Interviewer: What chemical problem does this site pose?

Designer: The target, an Hpt domain-containing protein from Tepidicaulis, presents a mostly helical surface where leucines, valines and alanines lie among charged side chains. A nanobody has to cover the greasy parts without stranding a charge away from water or a partner. Every binding effect discussed here is a prediction from modeled structures, not a measurement.

Interviewer: The target sequence is: MSEDNADEILARAHAAVAALKEGYRAQLVQDIETLRACLHALEGEQTDAEAPLQELFVTSHNVKGQAGTFGYDLITSISELLCEFLRAKPALSDDVVLIVRAHVDALSLLVDHDVEGNGGELGTEVVEKLKRLQEAA

The starting nanobody, our first reference, is: EVQLVESGGGLVQAGGSLRLSCAASGSISNIFFMGWYRQAPGKQRVVVASITSEGIAIYSNSVKGRFTISRDNAKNTVYLQMNSLKPEDTAVYYCWLKDSNFNQYWGQGTQVTVSS

Here is the predicted structure of the unmutated complex.
């Protein structure tokens, strides 16, 4: 393989990865919108919390499973915290709504800022706040 | 009840500077995030800058290096220093906060217009 051909293959591979990441970012934005809609359902007049709680679990699980592949390590960590909290199938309460709100709103802000990696000191502070909130419940 | 009052907007020529302020008042428990979003005519509201209670700031790429967010925790006030303003910075700027329970509050917005 010539040096020029190898450089072209690498350039195409980088472009393909960038396109996949751009497509994933669109999916991530949509997943966050789904989380927001579920949160809104929990905060409103409630006749059946099971469906929005289940959709919150499924959606956070999907974000947890996918985001790290594209370098969104902090978003992965917060999605895991939310997913594990919901795995226990907590009964709806003001504390459960507060915990869900905190995680969904943190994820939403980080996606709005396009925060990648672990977020450094910002990420540490956000994760610690969310963990303490879960423990206080 | 929490109220957010923005000030400091106005008309400025390209290359100029403005400083926005937003004071939070009312029954405020611990404030975790404060920040600014903006909405240009015909566009969606987008994030500009956010800052934590410990002073850790994050900026959108379009304003990084030109804008500086800061906060005064004693006054529950957030500031946005906007330097090297461009016509594309023209927007309504909304102050925003989340308290320690992640309840979200918005100001009514202040107009920033940057003319060439």
């Amino acid at each position: 393989m010539s040096e020029d051909n190898a450089d072209e293959i690498l350039a195409r591979a980088h472009a393909a990865v960038a396109a996949l990441k751009e497509g994933y970012r669109a999916q991530l934005v949509q997943d966050i919108e789904t989380l927001r809609a579920c949160l809104h359902a929990l905060e409103g007049e409630q006749t059946d919390a099971e469906a929005p709680l289940q959709e919150l679990f499924v959606t956070s699980h999907n974000v947890k499973g996918q985001a790290g592949t594209f370098g969104y390590d902090l978003i992965t960590s917060i999605s895991e915290l939310l997913c594990e909290f919901l795995r226990a199938k907590p009964a709806l309460s003001d504390d459960v709504v507060l915990i869900v709100r905190a995680h969904v709103d943190a994820l939403s802000l980080l996606v709005d800022h396009d925060v990648e990696g672990n977020g450094g000191e910002l990420g540490t502070e956000v994760v610690e706040k969310l963990k303490r909130l879960q423990e206080a419940a | 009840e929490v109220q957010l009052v923005e000030s400091g907007g106005g008309l400025v020529q390209a290359g100029g500077s403005l400083r926005l302020s937003c004071a939070a008042s009312g029954s405020i428990s611990n404030i975790f995030f404060m920040g600014w979003y903006r909405q240009a005519p015909g566009k969606q509201r987008v994030v500009v800058a956010s800052i934590t209670s410990e002073g850790i700031a994050i900026y959108s790429n379009s304003v990084k290096g030109r804008f500086t967010i800061s906060r005064d925790n004693a006054k529950n006030t957030v500031y946005l220093q906007m330097n090297s303003l461009k016509p594309e910075d023209t927007a309504v700027y909304y102050c925003w906060l989340k308290d320690s329970n992640f309840n979200q509050y918005w100001g009514q917005g202040t107009q920033v217009t940057v003319s060439s």

Numbering is sequential along each chain, with no antibody scheme. How do the two meet?

Designer: The nanobody's CDR1 lies against target L109, L122 and the stretch from E125 to K129, while CDR2 spans H113 to E125. CDR3 covers L98 to L109, with binder K98 forming a salt bridge to target D105. Framework Y37 hydrogen-bonds to target D112. All substitutions are in the nanobody.

Interviewer: What does F33K/T52I do, in CDR1 and CDR2?

Designer: It is predicted to be very damaging, and the mutant has no reliable placement. In the reference, F33 rests against target L109 and L122, and T52 hydrogen-bonds to E125. Lysine would bring charge among leucines, and isoleucine cannot donate that bond.

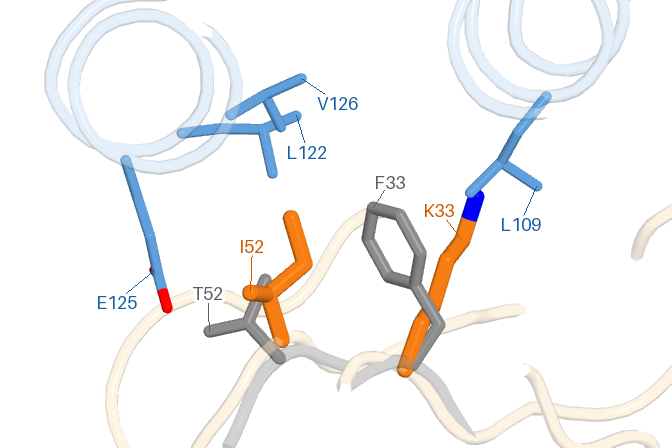
F33K/T52I overlaid on the reference pose near target L109, L122 and E125, with old side chains gray, new ones orange and target residues blue. Dashes in these pictures mark polar contacts in a single prediction; only those that persist from model to model count as bonds in the text.

Interviewer: And F32D/I58S?

Designer: This mutant is predicted to bind far worse, with no dependable pose. Binder F32 covers target E125, V126 and K129, and I58 contacts H113 and L122. Both replacements give up hydrophobic surface, and aspartate may also repel E125.

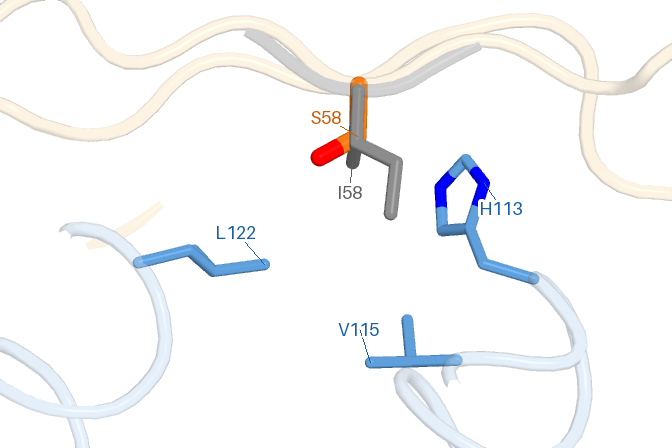
I58S overlaid on the reference pose beside target H113, V115 and L122.

Interviewer: How about E54K/F102L, in CDR2 and CDR3?

Designer: The pair is predicted to be severely damaging, leaving the pose uncertain. Binder E54 sits near the like charge of target E125, so lysine looks sensible. But leucine removes the F102 ring from target R101, A102 and A106, which might outweigh any gain.

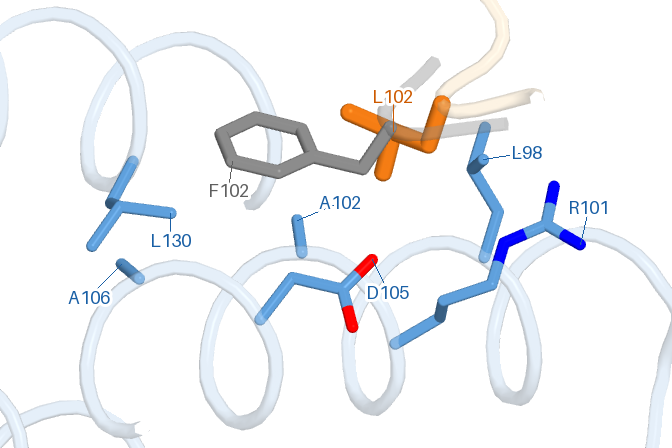
F102L with target R101, A102 and A106.

Interviewer: What happens with F32I/S50H?

Designer: Much worse binding is predicted, without a trustworthy pose. Binder S50, in CDR2, hydrogen-bonds to target H113, and histidine may be too bulky there. Isoleucine also takes away the flat ring that F32 lays over V126 and K129.

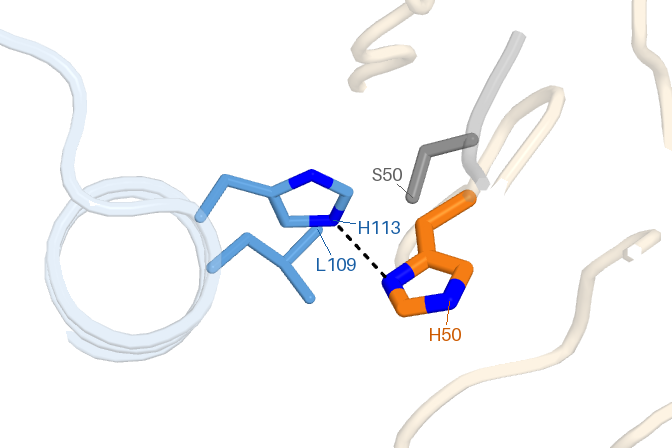
S50H beside target L109 and H113.

Interviewer: And T52V/F102W?

Designer: It is predicted to be strongly advantageous and becomes the reference. Binder V52 trades the hydrogen bond to target E125 for contact with L122. W102 leaves R101 but keeps A102 and A106 and reaches L98 and L130. Binder F33 picks up V126 as F32 loses it and E125. Broader hydrophobic coverage may explain the gain, though neither substitution is tested alone.

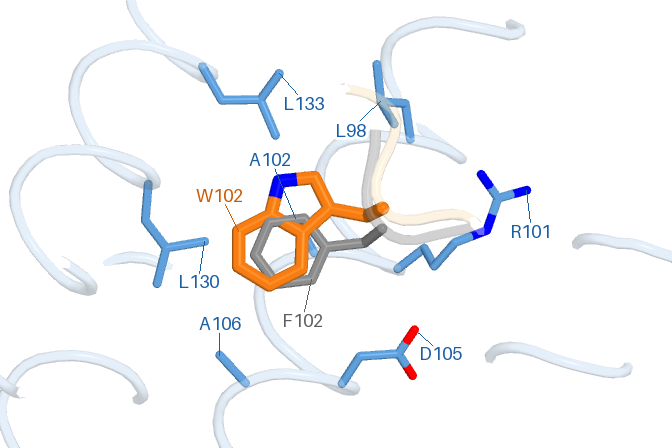
F102W among target L98, A102, A106 and L130.

Interviewer: What about V52N/I58T?

Designer: The mutant is predicted to bind far worse, and its placement is unresolved. Binder V52 and I58 both touch target L122, with I58 also against H113 and V115. Making both polar probably weakens that shared patch.

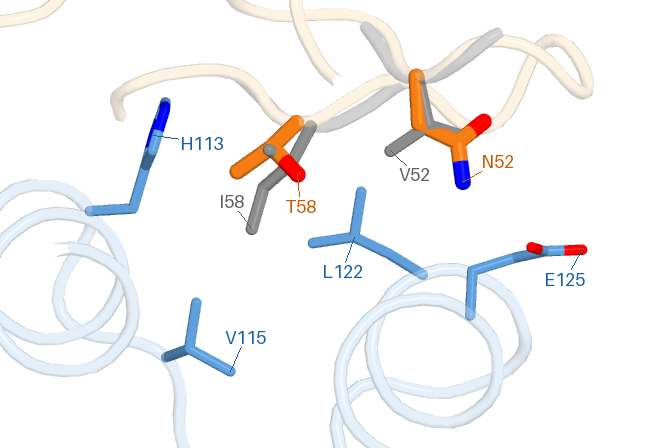
V52N/I58T overlaid on the reference pose near target H113, V115 and L122.

Interviewer: How does I56N/W102F fare?

Designer: It is predicted to bind better, so it is the new reference. In CDR2, N56 keeps isoleucine's contacts with target E121 and L122 and adds a hydrogen bond to E125, as does the backbone of binder S53. F102 exchanges L98, A106 and L130 for R101, K129 and L133, and binder F32 regains E125 and V126. Satisfying the glutamate plausibly helps, but the credit belongs to the pair.

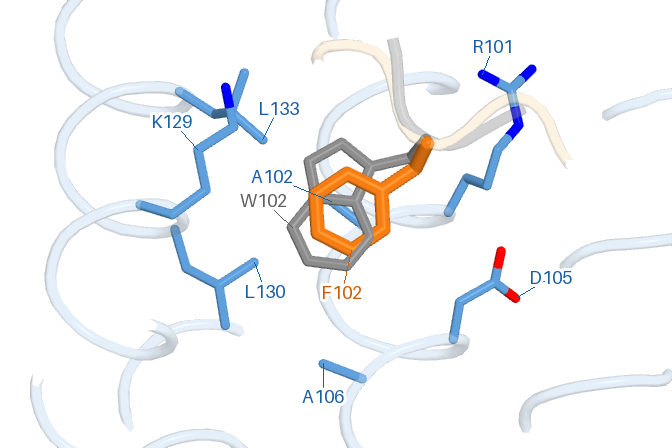
W102F among target R101, A102, K129 and L133.

Interviewer: What of F32Y/N101W?

Designer: These substitutions are predicted to be very damaging. Binder Y32 keeps target K129 but loses E125 and V126. W101, in CDR3, merely preserves asparagine's L98 contact and backbone bond to R101. Binder S100 loses its backbone bond to K129, and F102 slips off K129 and L133, suggesting that the bulkier residues disturb the loops' seating.

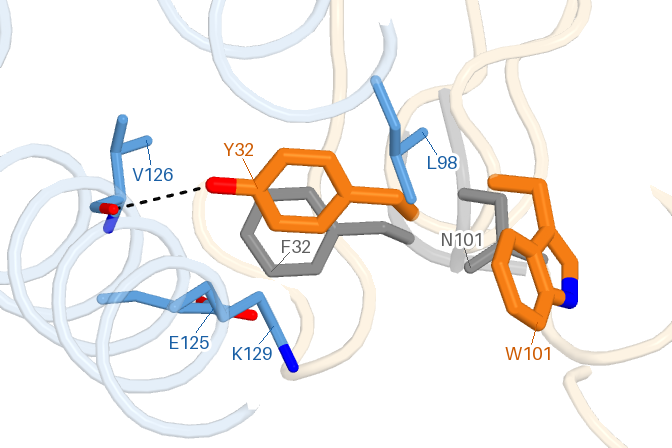
F32Y/N101W with target L98, E125, V126 and K129.

Interviewer: And Y59I/F102Y?

Designer: Binding is predicted to be much worse. Binder Y59, in CDR2, only grazes target H113, and isoleucine makes no lasting contact. Y102 gains L98 but loses K129. Despite some new contacts elsewhere, the backbone bonds from binder S53 to E125 and S100 to K129 disappear. The added hydroxyl may suit this greasy hollow poorly, or Y59 may support the nanobody's own structure.

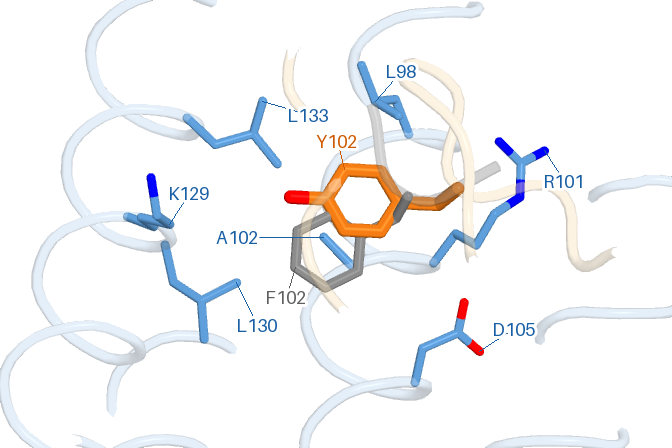
F102Y among target L98, R101, A102 and L133.

Interviewer: What does V52T/E54T do?

Designer: It is predicted to be advantageous and is carried forward as the reference. Binder T52 retains valine's contacts with target L122 and E125 while hydrogen-bonding to E125. T54 keeps a backbone bond to E125 and replaces a like charge with another hydrogen bond. The S53 backbone bond goes, but neutral donors appear to suit this carboxylate.

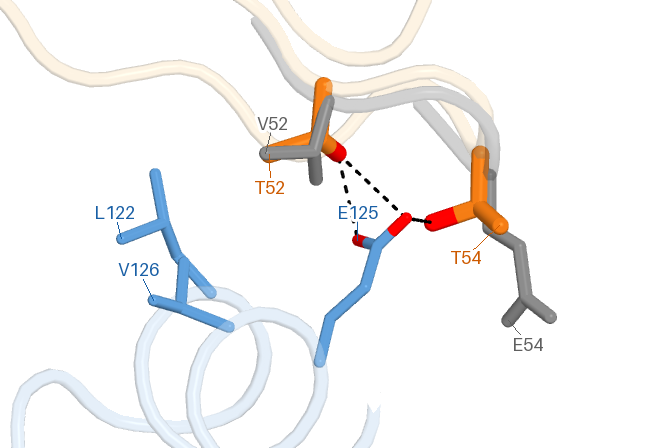
V52T/E54T beside target L122, E125 and V126.

Interviewer: How about Y59F/F102P?

Designer: That mutant is predicted to bind far worse, with no credible pose. The peripheral Y59 loses only a hydroxyl. Proline is the likelier culprit, since it constrains CDR3 and removes the ring lying against target R101, A102, K129 and L133.

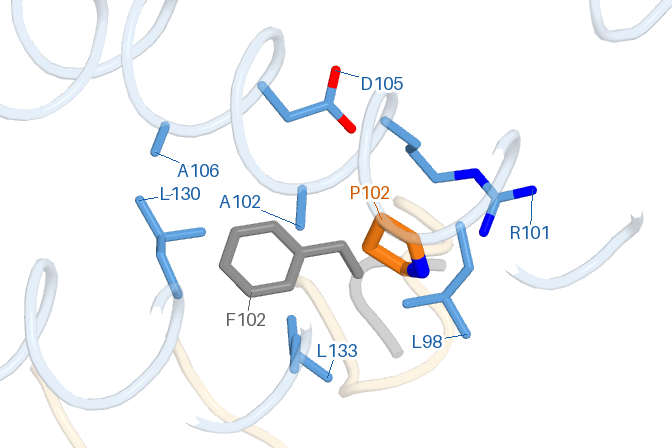
F102P overlaid on the reference pose near target R101, A102 and L133.

Interviewer: And T52R/N101F?

Designer: Together they are predicted to be highly damaging, and no reliable pose emerges. Arginine could pair with target E125, but may not fit where T52 nestles against L122. Binder N101 touches L98 and bonds to R101 through its backbone, so phenylalanine's effect is unclear.

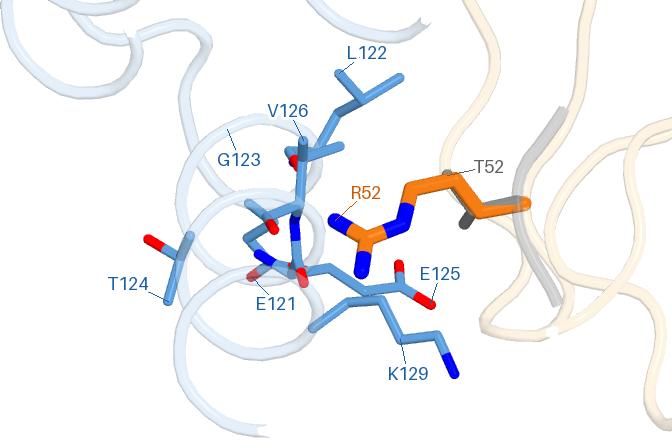
T52R overlaid on the reference pose near target L122 and E125.

Interviewer: What happens with F32Y/N56V?

Designer: It is predicted to bind much worse, and in a different pose. Binder Y32 leaves target E125, V126 and K129 and just brushes D105. V56 meets A106 and V126 instead of E121, L122 and E125. Valine cannot donate asparagine's hydrogen bond, but isoleucine here allows the original pose, so that loss alone seems insufficient.

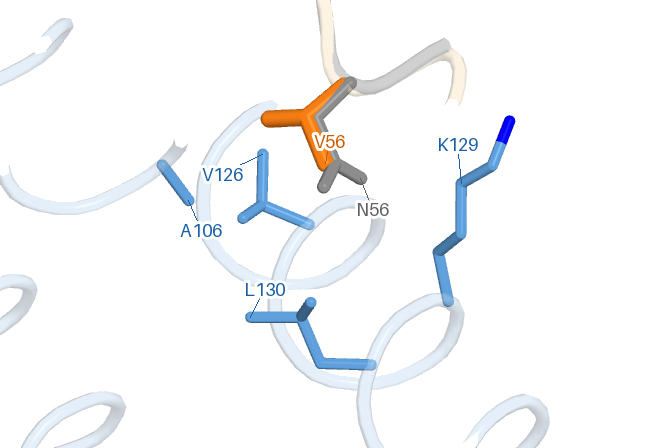
N56V near target A106 and V126, with the reference binder overlaid on the new pose.

Interviewer: What about S50G/I58S?

Designer: Far worse binding is predicted, with the pose left uncertain. Glycine removes the S50 hydrogen bond to target H113, and serine withdraws I58's bulk from H113, V115 and L122. Both probably leave H113 poorly supported.

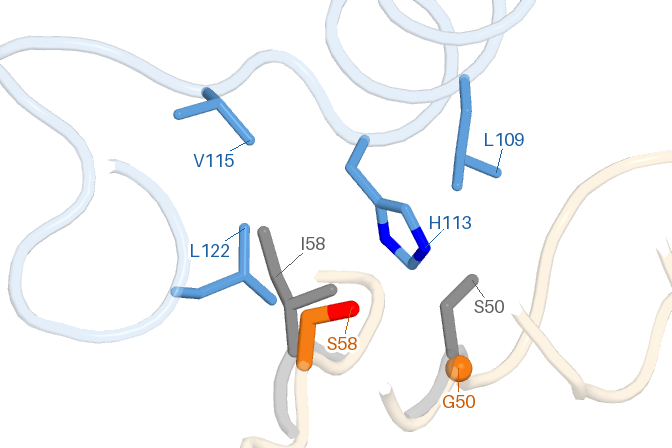
S50G/I58S overlaid on the reference pose near target L109, H113, V115 and L122.

Interviewer: And T54L/F102S?

Designer: The combination is predicted to be very damaging. Binder L54 keeps the backbone bond to target E125 but lacks threonine's side-chain bond. S102 touches only R101, abandoning A102, K129 and L133, and the S100 bond to K129 goes too. Both ends of the interface appear weakened.

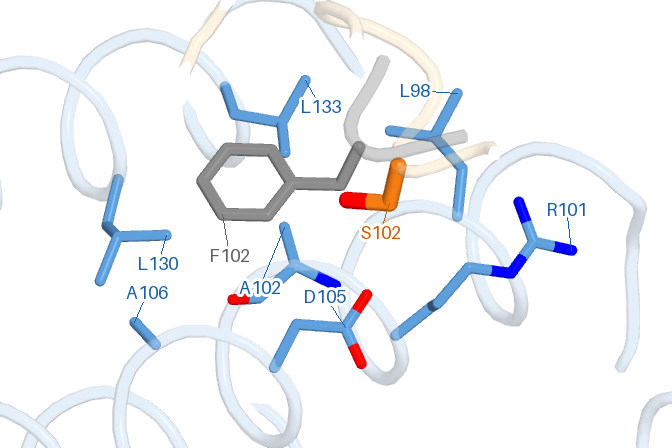
F102S with target R101, A102 and L133.

Interviewer: How does Y59E/N101S fare?

Designer: It is predicted to bind far worse. Binder E59 has no stable target contact, and S101 only skims L98 and R101, losing the backbone bond. Binder N103 gains a bond to R101, but T54 loses its backbone bond to E125 and I58 leaves V115. The scattered changes suggest a subtle reseating, without identifying its cause.

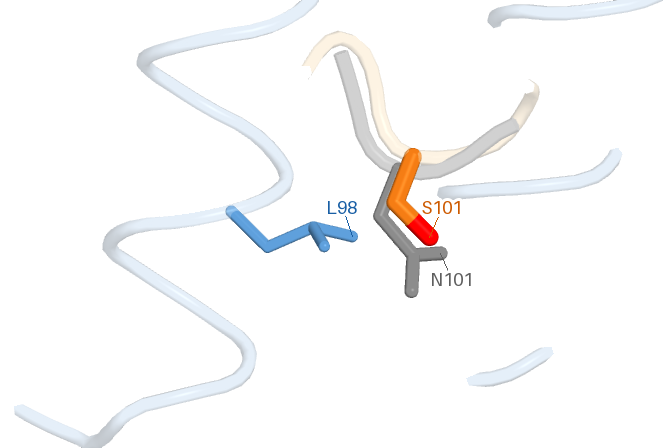
N101S beside target L98.

Interviewer: What of S50H/S100Y?

Designer: This pair is predicted to be severely damaging and gives no dependable placement. Histidine again may crowd the space S50 occupies against target L109 and H113. Binder S100 bonds to K129 through its backbone, which tyrosine could disturb by reshaping CDR3.

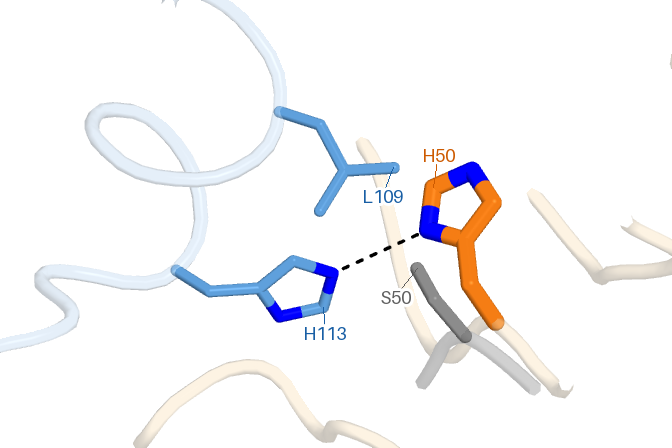
S50H next to target L109 and H113.

Interviewer: And F33V/S100A?

Designer: The mutant is predicted to bind much worse, with an unresolved pose. Valine is probably too short to bridge target L109 and V126 as F33 does. Alanine could in principle keep S100's backbone bond to K129, so the contacts say little about its role.

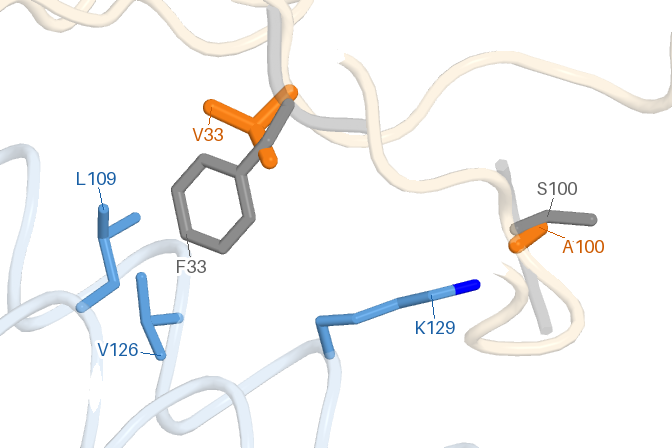
F33V/S100A overlaid on the reference pose near target L109, V126 and K129.

Interviewer: Which design comes out best overall?

Designer: The reference reached with V52T/E54T, predicted to bind far better than the start and with a confidently modeled interface. Positions 52 and 102 have reverted, so the net change is just E54T/I56N.

Its sequence is: EVQLVESGGGLVQAGGSLRLSCAASGSISNIFFMGWYRQAPGKQRVVVASITSTGNAIYSNSVKGRFTISRDNAKNTVYLQMNSLKPEDTAVYYCWLKDSNFNQYWGQGTQVTVSS

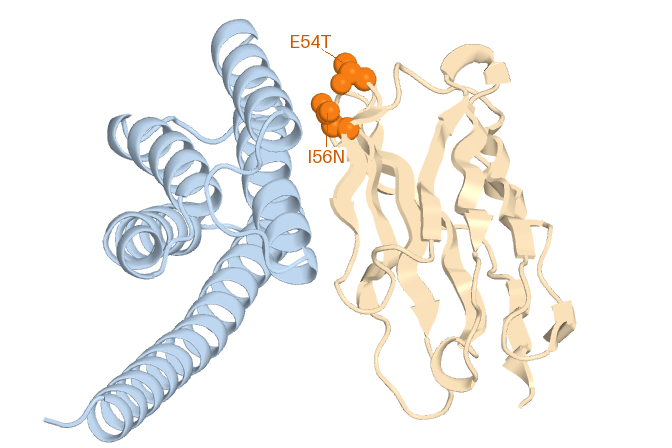
The final complex, with the target pale blue, the nanobody pale orange and the side chains at E54T/I56N as orange spheres.

Interviewer: So what does this target want from a binder?

Designer: The predictions favor neutral hydrogen-bond donors around target E125, supplied by binder T52, S53, T54 and N56. Position 52 seems to need a compact side chain, threonine or valine. They also favor hydrophobic cover from binder F32 and F33 over V126 and L109, I58 against V115 and L122, and phenylalanine or tryptophan at 102 over A102 and nearby leucines. Small S50 suits target H113, and binder S100 and N101 provide backbone bonds to K129 and R101. Binder Y37, V47, W96 and K98 also contact the target, but are never varied.

The predictions argue against shrinking the hydrophobic anchors or making them polar, even with tyrosine, against bulk at 50 or 52, and against an acid beside E125. Mutants altering Y59 also fare badly despite its marginal contact. Because the substitutions come in pairs, each single-position preference remains an inference.